# A nanobody against universal stress protein A

The site on universal stress protein A from Chloroflexota combines a helical surface with neighbouring loops. Leucine, isoleucine and proline lie beside glutamate, glutamine and histidine, so a binder must cover uneven hydrocarbon while accommodating polar groups. No experiment backs the structures or binding outcomes here; all are predictions.

Target sequence: MFKRILVALDGSTHSQRSFEYAKDLTLKYSAQLVLIHAFGPIPRELGSPIIEQIEAHAVEEGRRIVEQAQAQLANMNLNVTTEILEGPAAEAILRTAETYTCDLIVLGSRGLGTFEGLLLGSVSNTVLQHAKIPVLIVK

Starting nanobody (VHH): QVQLQESGGGLVQPGGSLRLSCAASGSNITDSFLGWYRQAPGKQREPVAISPPDGSAEYAEPVKGRFTISRDNAQNKVYLQMNSLKPEDTAVYYCWLIEIKNLPLSWGQGTQVTVSS

Predicted structure:
């Protein structure tokens, strides 16, 4: 039985499908749900103040993605936690799953920026290789 | 692969105007951060202007009120209108692009702007 489910969001159609599965499982197991969006990393060679401006826009976009997902959970009486983080997405996902003691990670098979023709994006592949808990990959 | 090509540089007298253009290929600029940097002789590259995807614009303090960044998403181009030019504006101007999907930062080849009497 799953007690705390993490789902990663990036605004893609694969991410929306994975969110739908995570939502259904969360309801069926009466679990807690952790929503995570990872952005960046920000290329630092542009320097200040440009990198701060790019970061501010990335945080705002992540907020919009997470809030759109939260709106789809309205009136479901779910315990939901949200995180918006900078960094390599796989590392952010794995660390967040540990921090919240999650027992399932739900991911799309691909995300934004993934090559056509690949079965798994780099984030999904890295999470599968390093996760110590079950990972559900949604195609 | 993203490629950027600047044009519109040249020699202009103080107080004059130039319009720089940057044509992008290999990416749709609609969802990209775009901007301009410049490098004066013997100095490090410095920021000039940024155009985030939401259509806002930000400017470095030395150029505020004189320069305007704009974009034409349909033609996949970004522009820098430079008015009231000063000798201190003499530099090679570079456009740059970051796609919102976190692809690597892309730079143009640069275009020379010279402001002298």
């Amino acid at each position: 039985m799953f007690k705390r489910i993490l789902v990663a969001l990036d605004g893609s159609t694969h991410s929306q499908r994975s969110f739908e599965y995570a939502k259904d499982l969360t309801l069926k197991y009466s679990a807690q749900l952790v929503l995570i969006h990872a952005f960046g990393p920000i290329p630092r060679e542009l320097g200040s103040p440009i990198i701060e401006q790019i970061e501010a826009h990335a945080v705002e976009e992540g907020r919009r993605i997470v809030e759109q997902a939260q709106a789809q959970l309205a009136n479901m009486n779910l315990n939901v936690t949200t995180e918006i983080l900078e960094g390599p997405a796989a590392e952010a996902i794995l660390r967040t799953a540990e921090t919240y003691t999650c027992d399932l990670i739900v991911l799309g098979s691909r995300g934004l920026g993934t090559f056509e023709g690949l079965l798994l994006g780099s984030v999904s592949n890295t999470v599968l290789q390093h996760a110590k808990i079950p990972v559900l990959i949604v195609k | 692969q993203v490629q950027l090509q600047e044009s519109g540089g040249g020699l202009v007298q103080p107080g004059g105007s130039l319009r720089l253009s940057c044509a992008a290929s290999g990416s749709n600029i609609t969802d990209s951060f775009l901007g301009w940097y410049r490098q004066a002789p013997g100095k490090q590259r410095e920021p000039v202007a940024i155009s985030p995807p939401d259509g806002s614009a930000e400017y470095a303090e030395p150029v505020k009120g004189r320069f305007t960044i704009s974009r034409d998403n349909a033609q996949n181009k970004v522009y820098l209108q430079m008015n009231s030019l000063k000798p201190e504006d003499t530099a090679v101007y570079y456009c740059w692009l970051i796609e919102i999907k976190n692809l690597p930062l892309s730079w143009g080849q640069g275009t020379q702007v010279t402001v002298s009497s």

Numbering runs sequentially along each chain and follows no antibody scheme. Every change is in the binder, and each mutant is built on and compared with the current lead.

## CDR1 and CDR2 along the target helix

At the outset, binder F33 in CDR1 lies against target I54 and H57, while CDR2 meets target Q53 and H57. Framework and CDR3 side chains surround target L46.

P52→L, in CDR2, outperforms the starting design in silico. The proline rested on target H57, whereas leucine only grazes target Q53. Binder P53 takes up contact with H57, binder I98 and L103 reach target L46 and I42 respectively, and binder I50 leaves Q53. Since leucine itself touches so little, the benefit may come from letting the loop resettle. This mutant becomes the current lead.

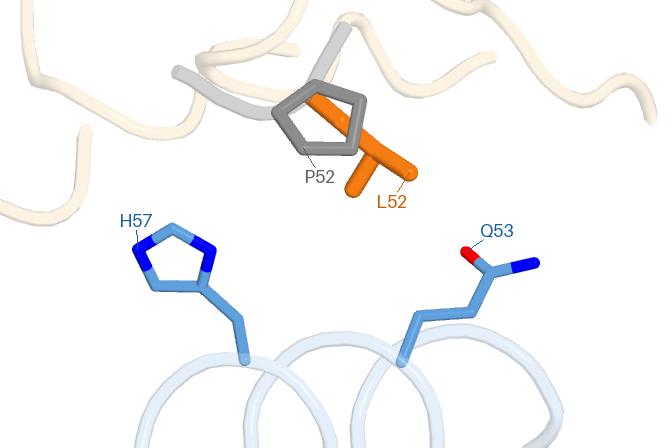
P52→L beside target Q53 and H57, with the old side chain gray, the new one orange and target residues blue. In every panel, a dashed line is a polar contact in that particular model; some don't hold up in repeat predictions, and the text doesn't count them.

F33→L, in CDR1, underperforms in silico. Leucine meets target I54 and H57 just as phenylalanine did. Elsewhere, binder I98 loses target L46, binder L103 trades target I42 for F39, and binder Y37 gains a hydrogen bond to the backbone of target E45. A flat ring may cover the histidine and isoleucine better than a branched chain.

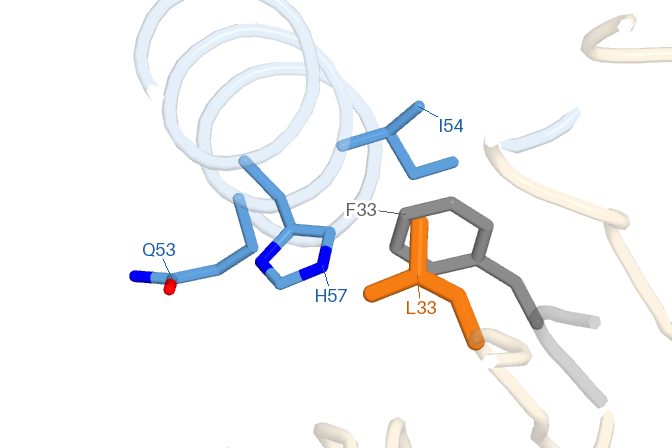
F33→L with target Q53, I54 and H57.

## CDR3 and the flanking helix contacts

Combining P53→Y in CDR2 with I98→Y in CDR3 gives a mutant that underperforms in silico. In the lead, the proline touches target H57 and the isoleucine touches target P43 and L46. With both tyrosines, the complex cannot be modelled reliably. Crowding is plausible, but neither change can be singled out.

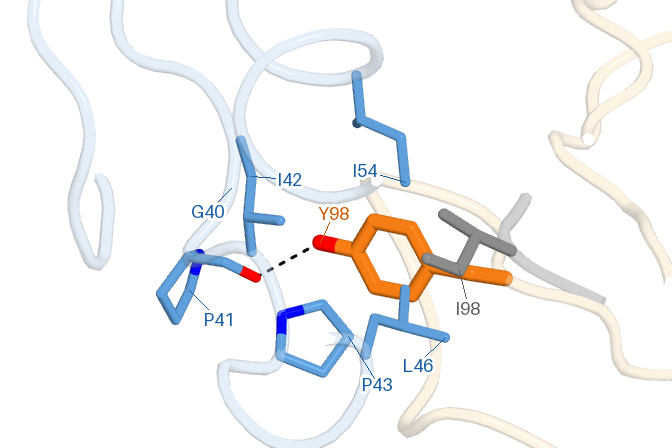
I98→Y with target G40, P41, I42, P43, L46 and I54.

L105→T, in CDR3, also underperforms in silico. Leucine spans target P43, E45 and L46, and the threonine mutant has no dependable placement. A shorter, more polar side chain probably covers this largely hydrocarbon patch poorly.

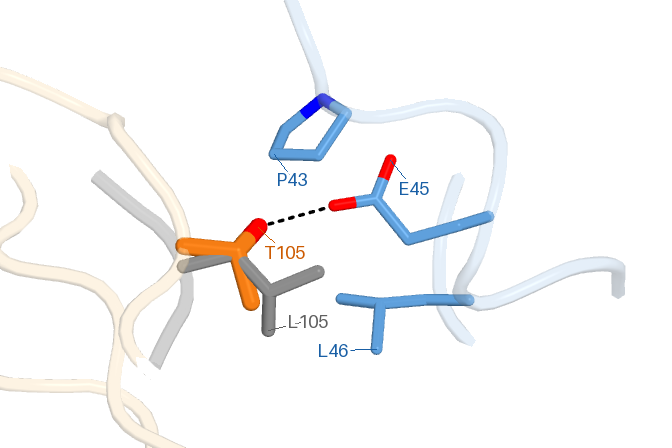
L105→T with target P43, E45 and L46.

With P53→F alone, the design underperforms the lead in silico. Proline's contact with target H57 gives way to an uncertain binding geometry. The compact proline may suit the available space, or hold CDR2 in a useful shape.

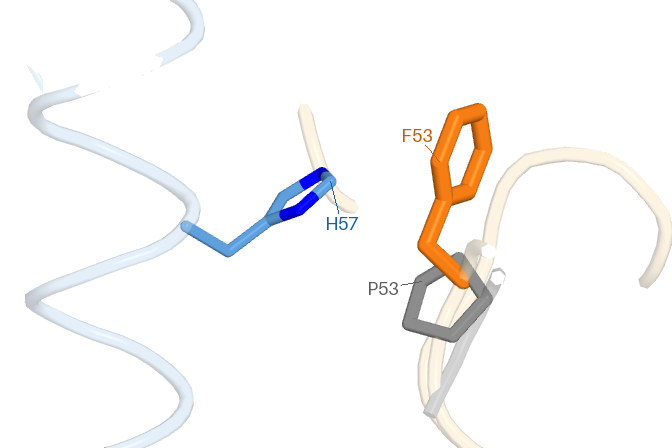
P53→F beside target H57.

The CDR3 change N102→Y underperforms in silico. Asparagine brushes target G40, P41 and L112, while tyrosine finds no consistent partner. The larger ring apparently adds no useful surface at this edge of the site.

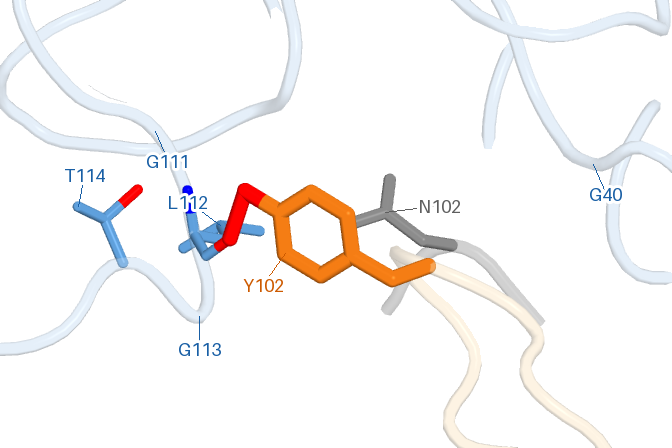
N102→Y with target G40, G111, L112, G113 and T114.

Together, I98→L and L105→P underperform by a wide margin in silico. The original residues share target P43 and L46, with binder L105 also reaching E45, and the mutant's placement is too uncertain to read. Proline shortens the side chain and constrains the backbone, though this pair alone cannot assign the loss.

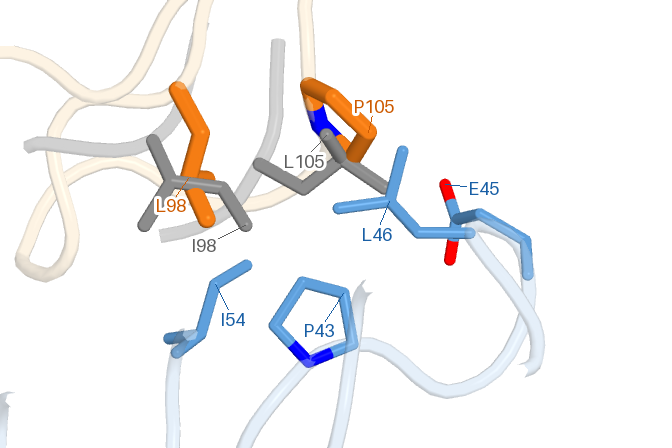
L105→P and I98→L with target P43, E45, L46 and I54.

Back in CDR1, F33→I underperforms in silico. The ring lay across target I54 and H57, and with isoleucine no trustworthy arrangement emerges. Both aliphatic replacements fall short, suggesting that hydrophobicity alone is insufficient here.

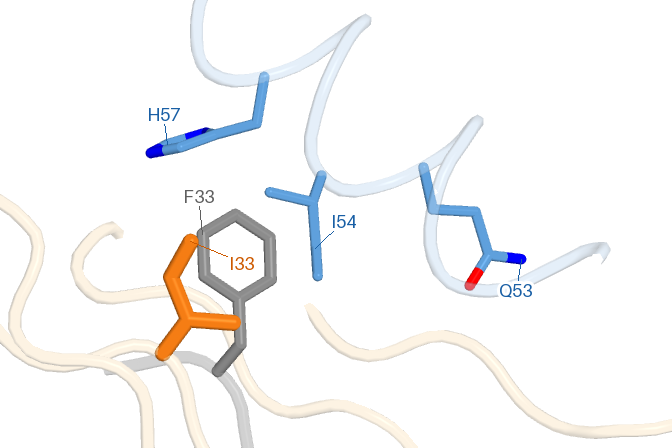
F33→I with target Q53, I54 and H57.

A CDR3 mutant carrying K101→R and L105→Y underperforms in silico. In the lead, lysine lies along target L112 and leucine covers target P43, E45 and L46. The mutant's contacts cannot be read with confidence. Arginine keeps the charge and tyrosine adds more bulk, but their effects are not separated.

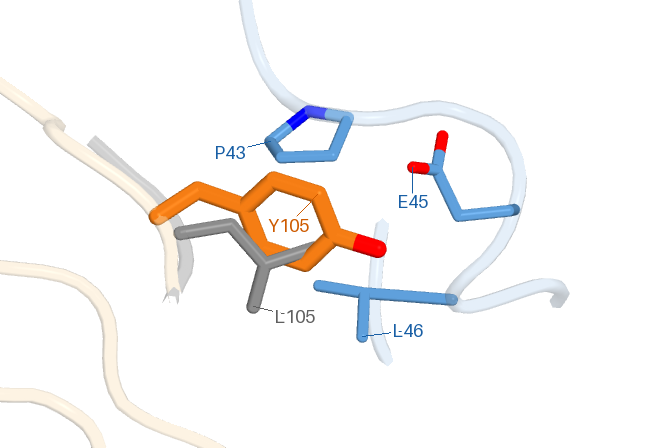
L105→Y with target P43, E45 and L46.

## CDR2 opposite target Q53

I50→L, in the binder's CDR2, performs on a par with the lead in silico. Isoleucine touches the target's own I50, and leucine keeps that contact while reaching target Q53. Meanwhile, binder K101 loses target L112. Either isomer seems to supply adequate nonpolar surface, and the lead keeps isoleucine.

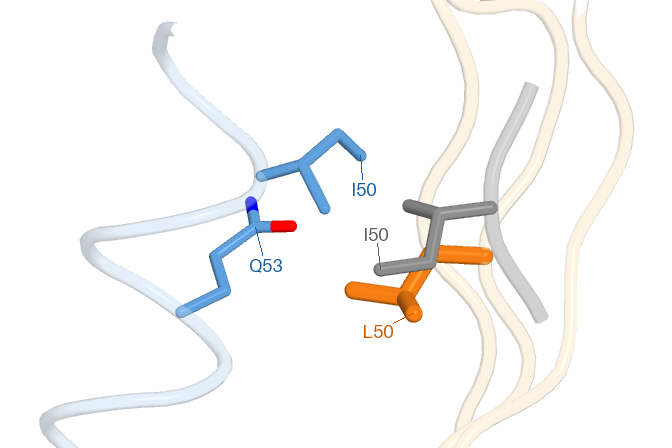
Binder I50→L with target I50 and Q53.

Nearby, L52→T underperforms in silico. A faint contact with target Q53 becomes a faint one with H57. Binder P53 loses H57, and binder L103 again swaps target I42 for F39. This reverses some of the gains that accompanied leucine, so the position may act mainly by arranging its neighbours.

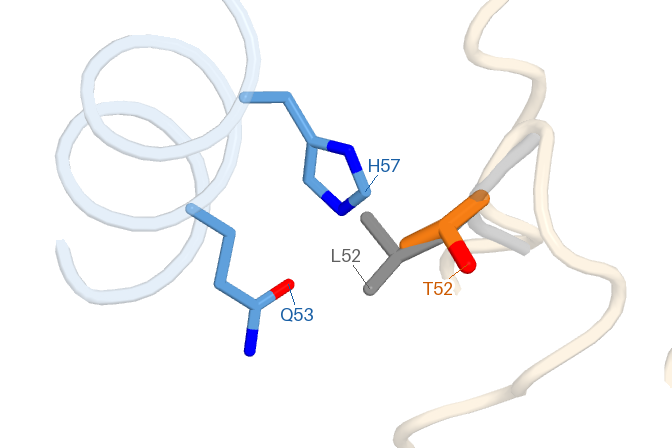
L52→T with target Q53 and H57.

## CDR3 around the target loop

L105→V underperforms in silico. Leucine's hold on target P43, E45 and L46 is replaced by an unresolved binding mode. Valine is nonpolar yet falls short as threonine does, which points to leucine's length or branching pattern as the useful feature.

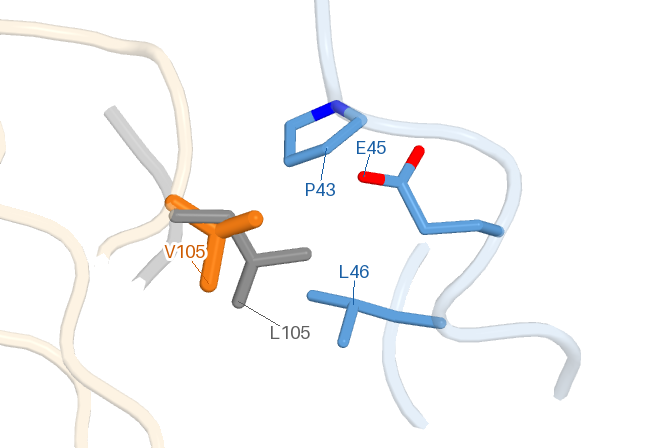
L105→V with target P43, E45 and L46.

On its own, I98→L roughly matches the lead in silico and is not kept. The side chain retains target P43 and exchanges L46 for I54, while binder L103 loses target I42. This tolerance suggests that L105→P was the main liability when the two were combined.

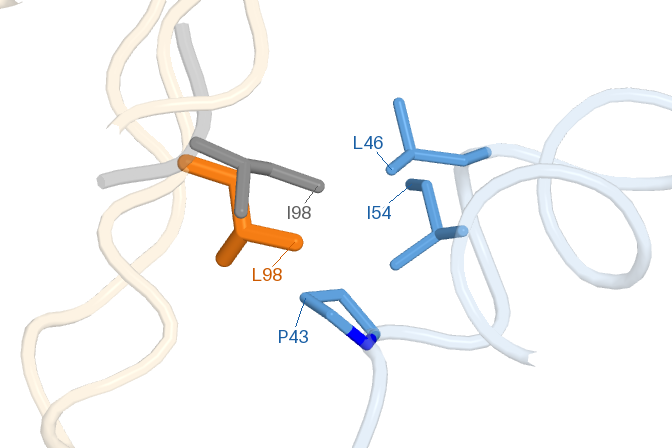
I98→L with target P43, L46 and I54.

At the same position, I98→V outperforms the lead in silico and is carried forward. Valine also retains target P43 and exchanges L46 for I54. Leucine had those same partners, so contacts do not explain the gain. A smaller side chain may simply sit more comfortably between the target's loop and helix.

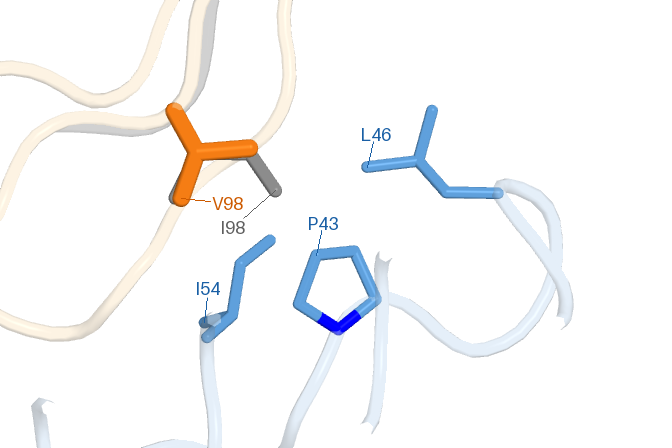
I98→V with target P43, L46 and I54.

Pairing W96→P with V98→F yields a mutant that underperforms heavily in silico. Tryptophan covered target L46 and I50, and valine met target P43 and I54. Afterwards, the binder cannot be placed reliably. Losing the broad indole, constraining the backbone and enlarging residue 98 could each contribute.

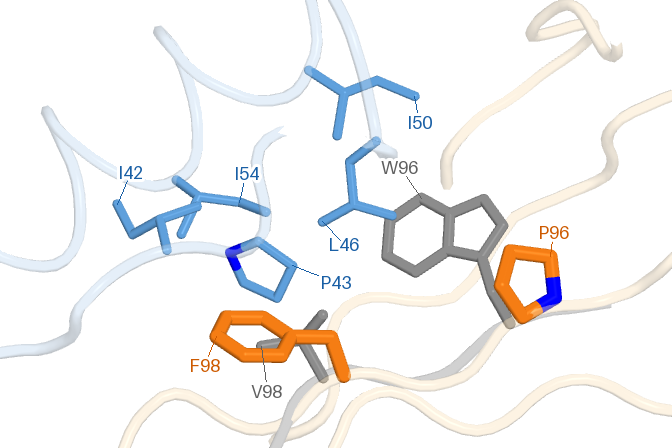
V98→F and W96→P with target I42, P43, L46, I50 and I54.

Further along CDR3, L103→M outperforms in silico, becoming the current lead. Leucine touched target G40, I42 and I54, and methionine extends this coverage to F39 and P41. Binder K101 gains a hydrogen bond to the backbone of target L112, and binder I50 regains target Q53. Binder V98 and I100 lose target I54 and H57, respectively. Methionine's longer, flexible chain probably follows the loop's contour better.

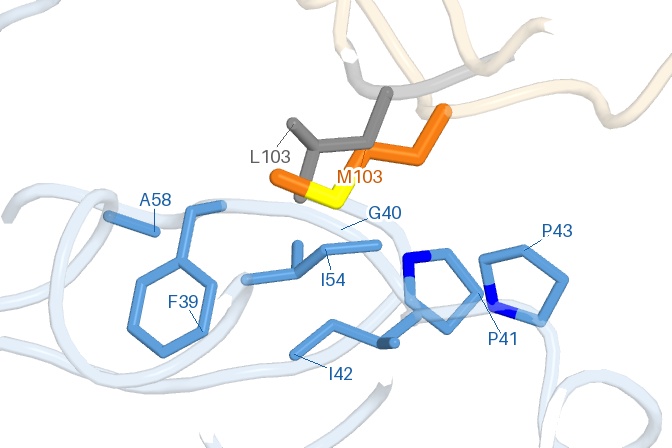
L103→M with target F39, G40, P41, I42, P43, I54 and A58.

## CDR1 beside target H57

The CDR1 pair I29→V and F33→Y outperforms the current lead in silico, and both changes are kept. Residue 29 has no persistent target contact before or after. Tyrosine preserves phenylalanine's contacts with target I54 and H57 and adds a hydrogen bond to H57, which binder L52 now also touches. A ring with a polar tip is a plausible reason for the gain, but neither change is tested alone.

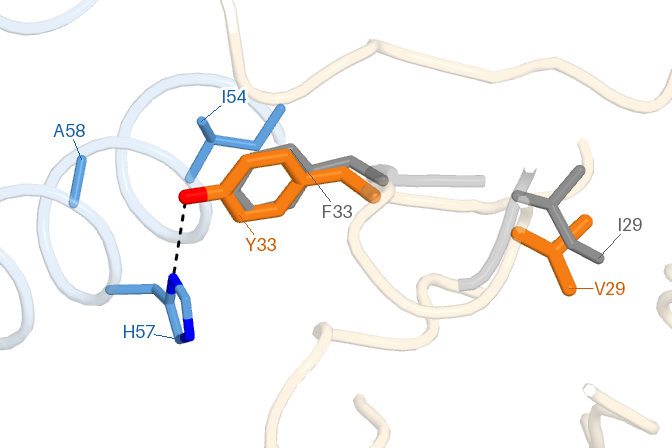
F33→Y and I29→V with target I54, H57 and A58.

## The assembled interface

The best design carries I29→V, F33→Y, P52→L, I98→V and L103→M. It far outperforms the starting nanobody in silico, and its interface is predicted with confidence.

Final sequence: QVQLQESGGGLVQPGGSLRLSCAASGSNVTDSYLGWYRQAPGKQREPVAISLPDGSAEYAEPVKGRFTISRDNAQNKVYLQMNSLKPEDTAVYYCWLVEIKNMPLSWGQGTQVTVSS

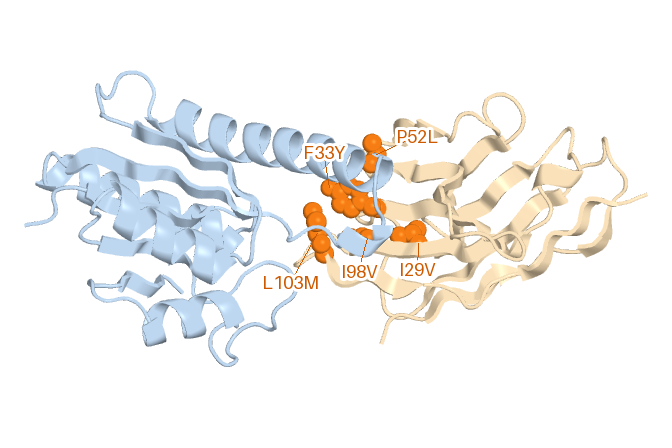
The whole final complex, with the target pale blue, the binder pale orange and side chains that differ from the start as orange spheres.

## What this target wants

The predictions favor broad nonpolar coverage with a few well-placed hydrogen bonds. Binder Y37, P47, W96 and W107 enclose the region around target L46 and I50, with Y37 hydrogen bonding to the L46 backbone and W107 to target E45. Their importance is inferred from contacts, since none is changed alone.

Near target I54 and H57, the models favor an aromatic residue at binder position 33, with tyrosine offering a hydrogen bond. CDR2 does best with leucine at 52 and proline at 53, and accepts isoleucine or leucine at 50. In CDR3, the preferred fit is a small valine at 98 against target P43, a flexible methionine at 103 along target F39 to I42, and leucine at 105 across target P43, E45 and L46.

The predictions argue against aliphatic replacements at binder 33, threonine at 52, shorter side chains at 105, and large rings at 53 or 102. Aromatics at 98 or 105 and proline at 96 are also suspect, although they appear only alongside other changes.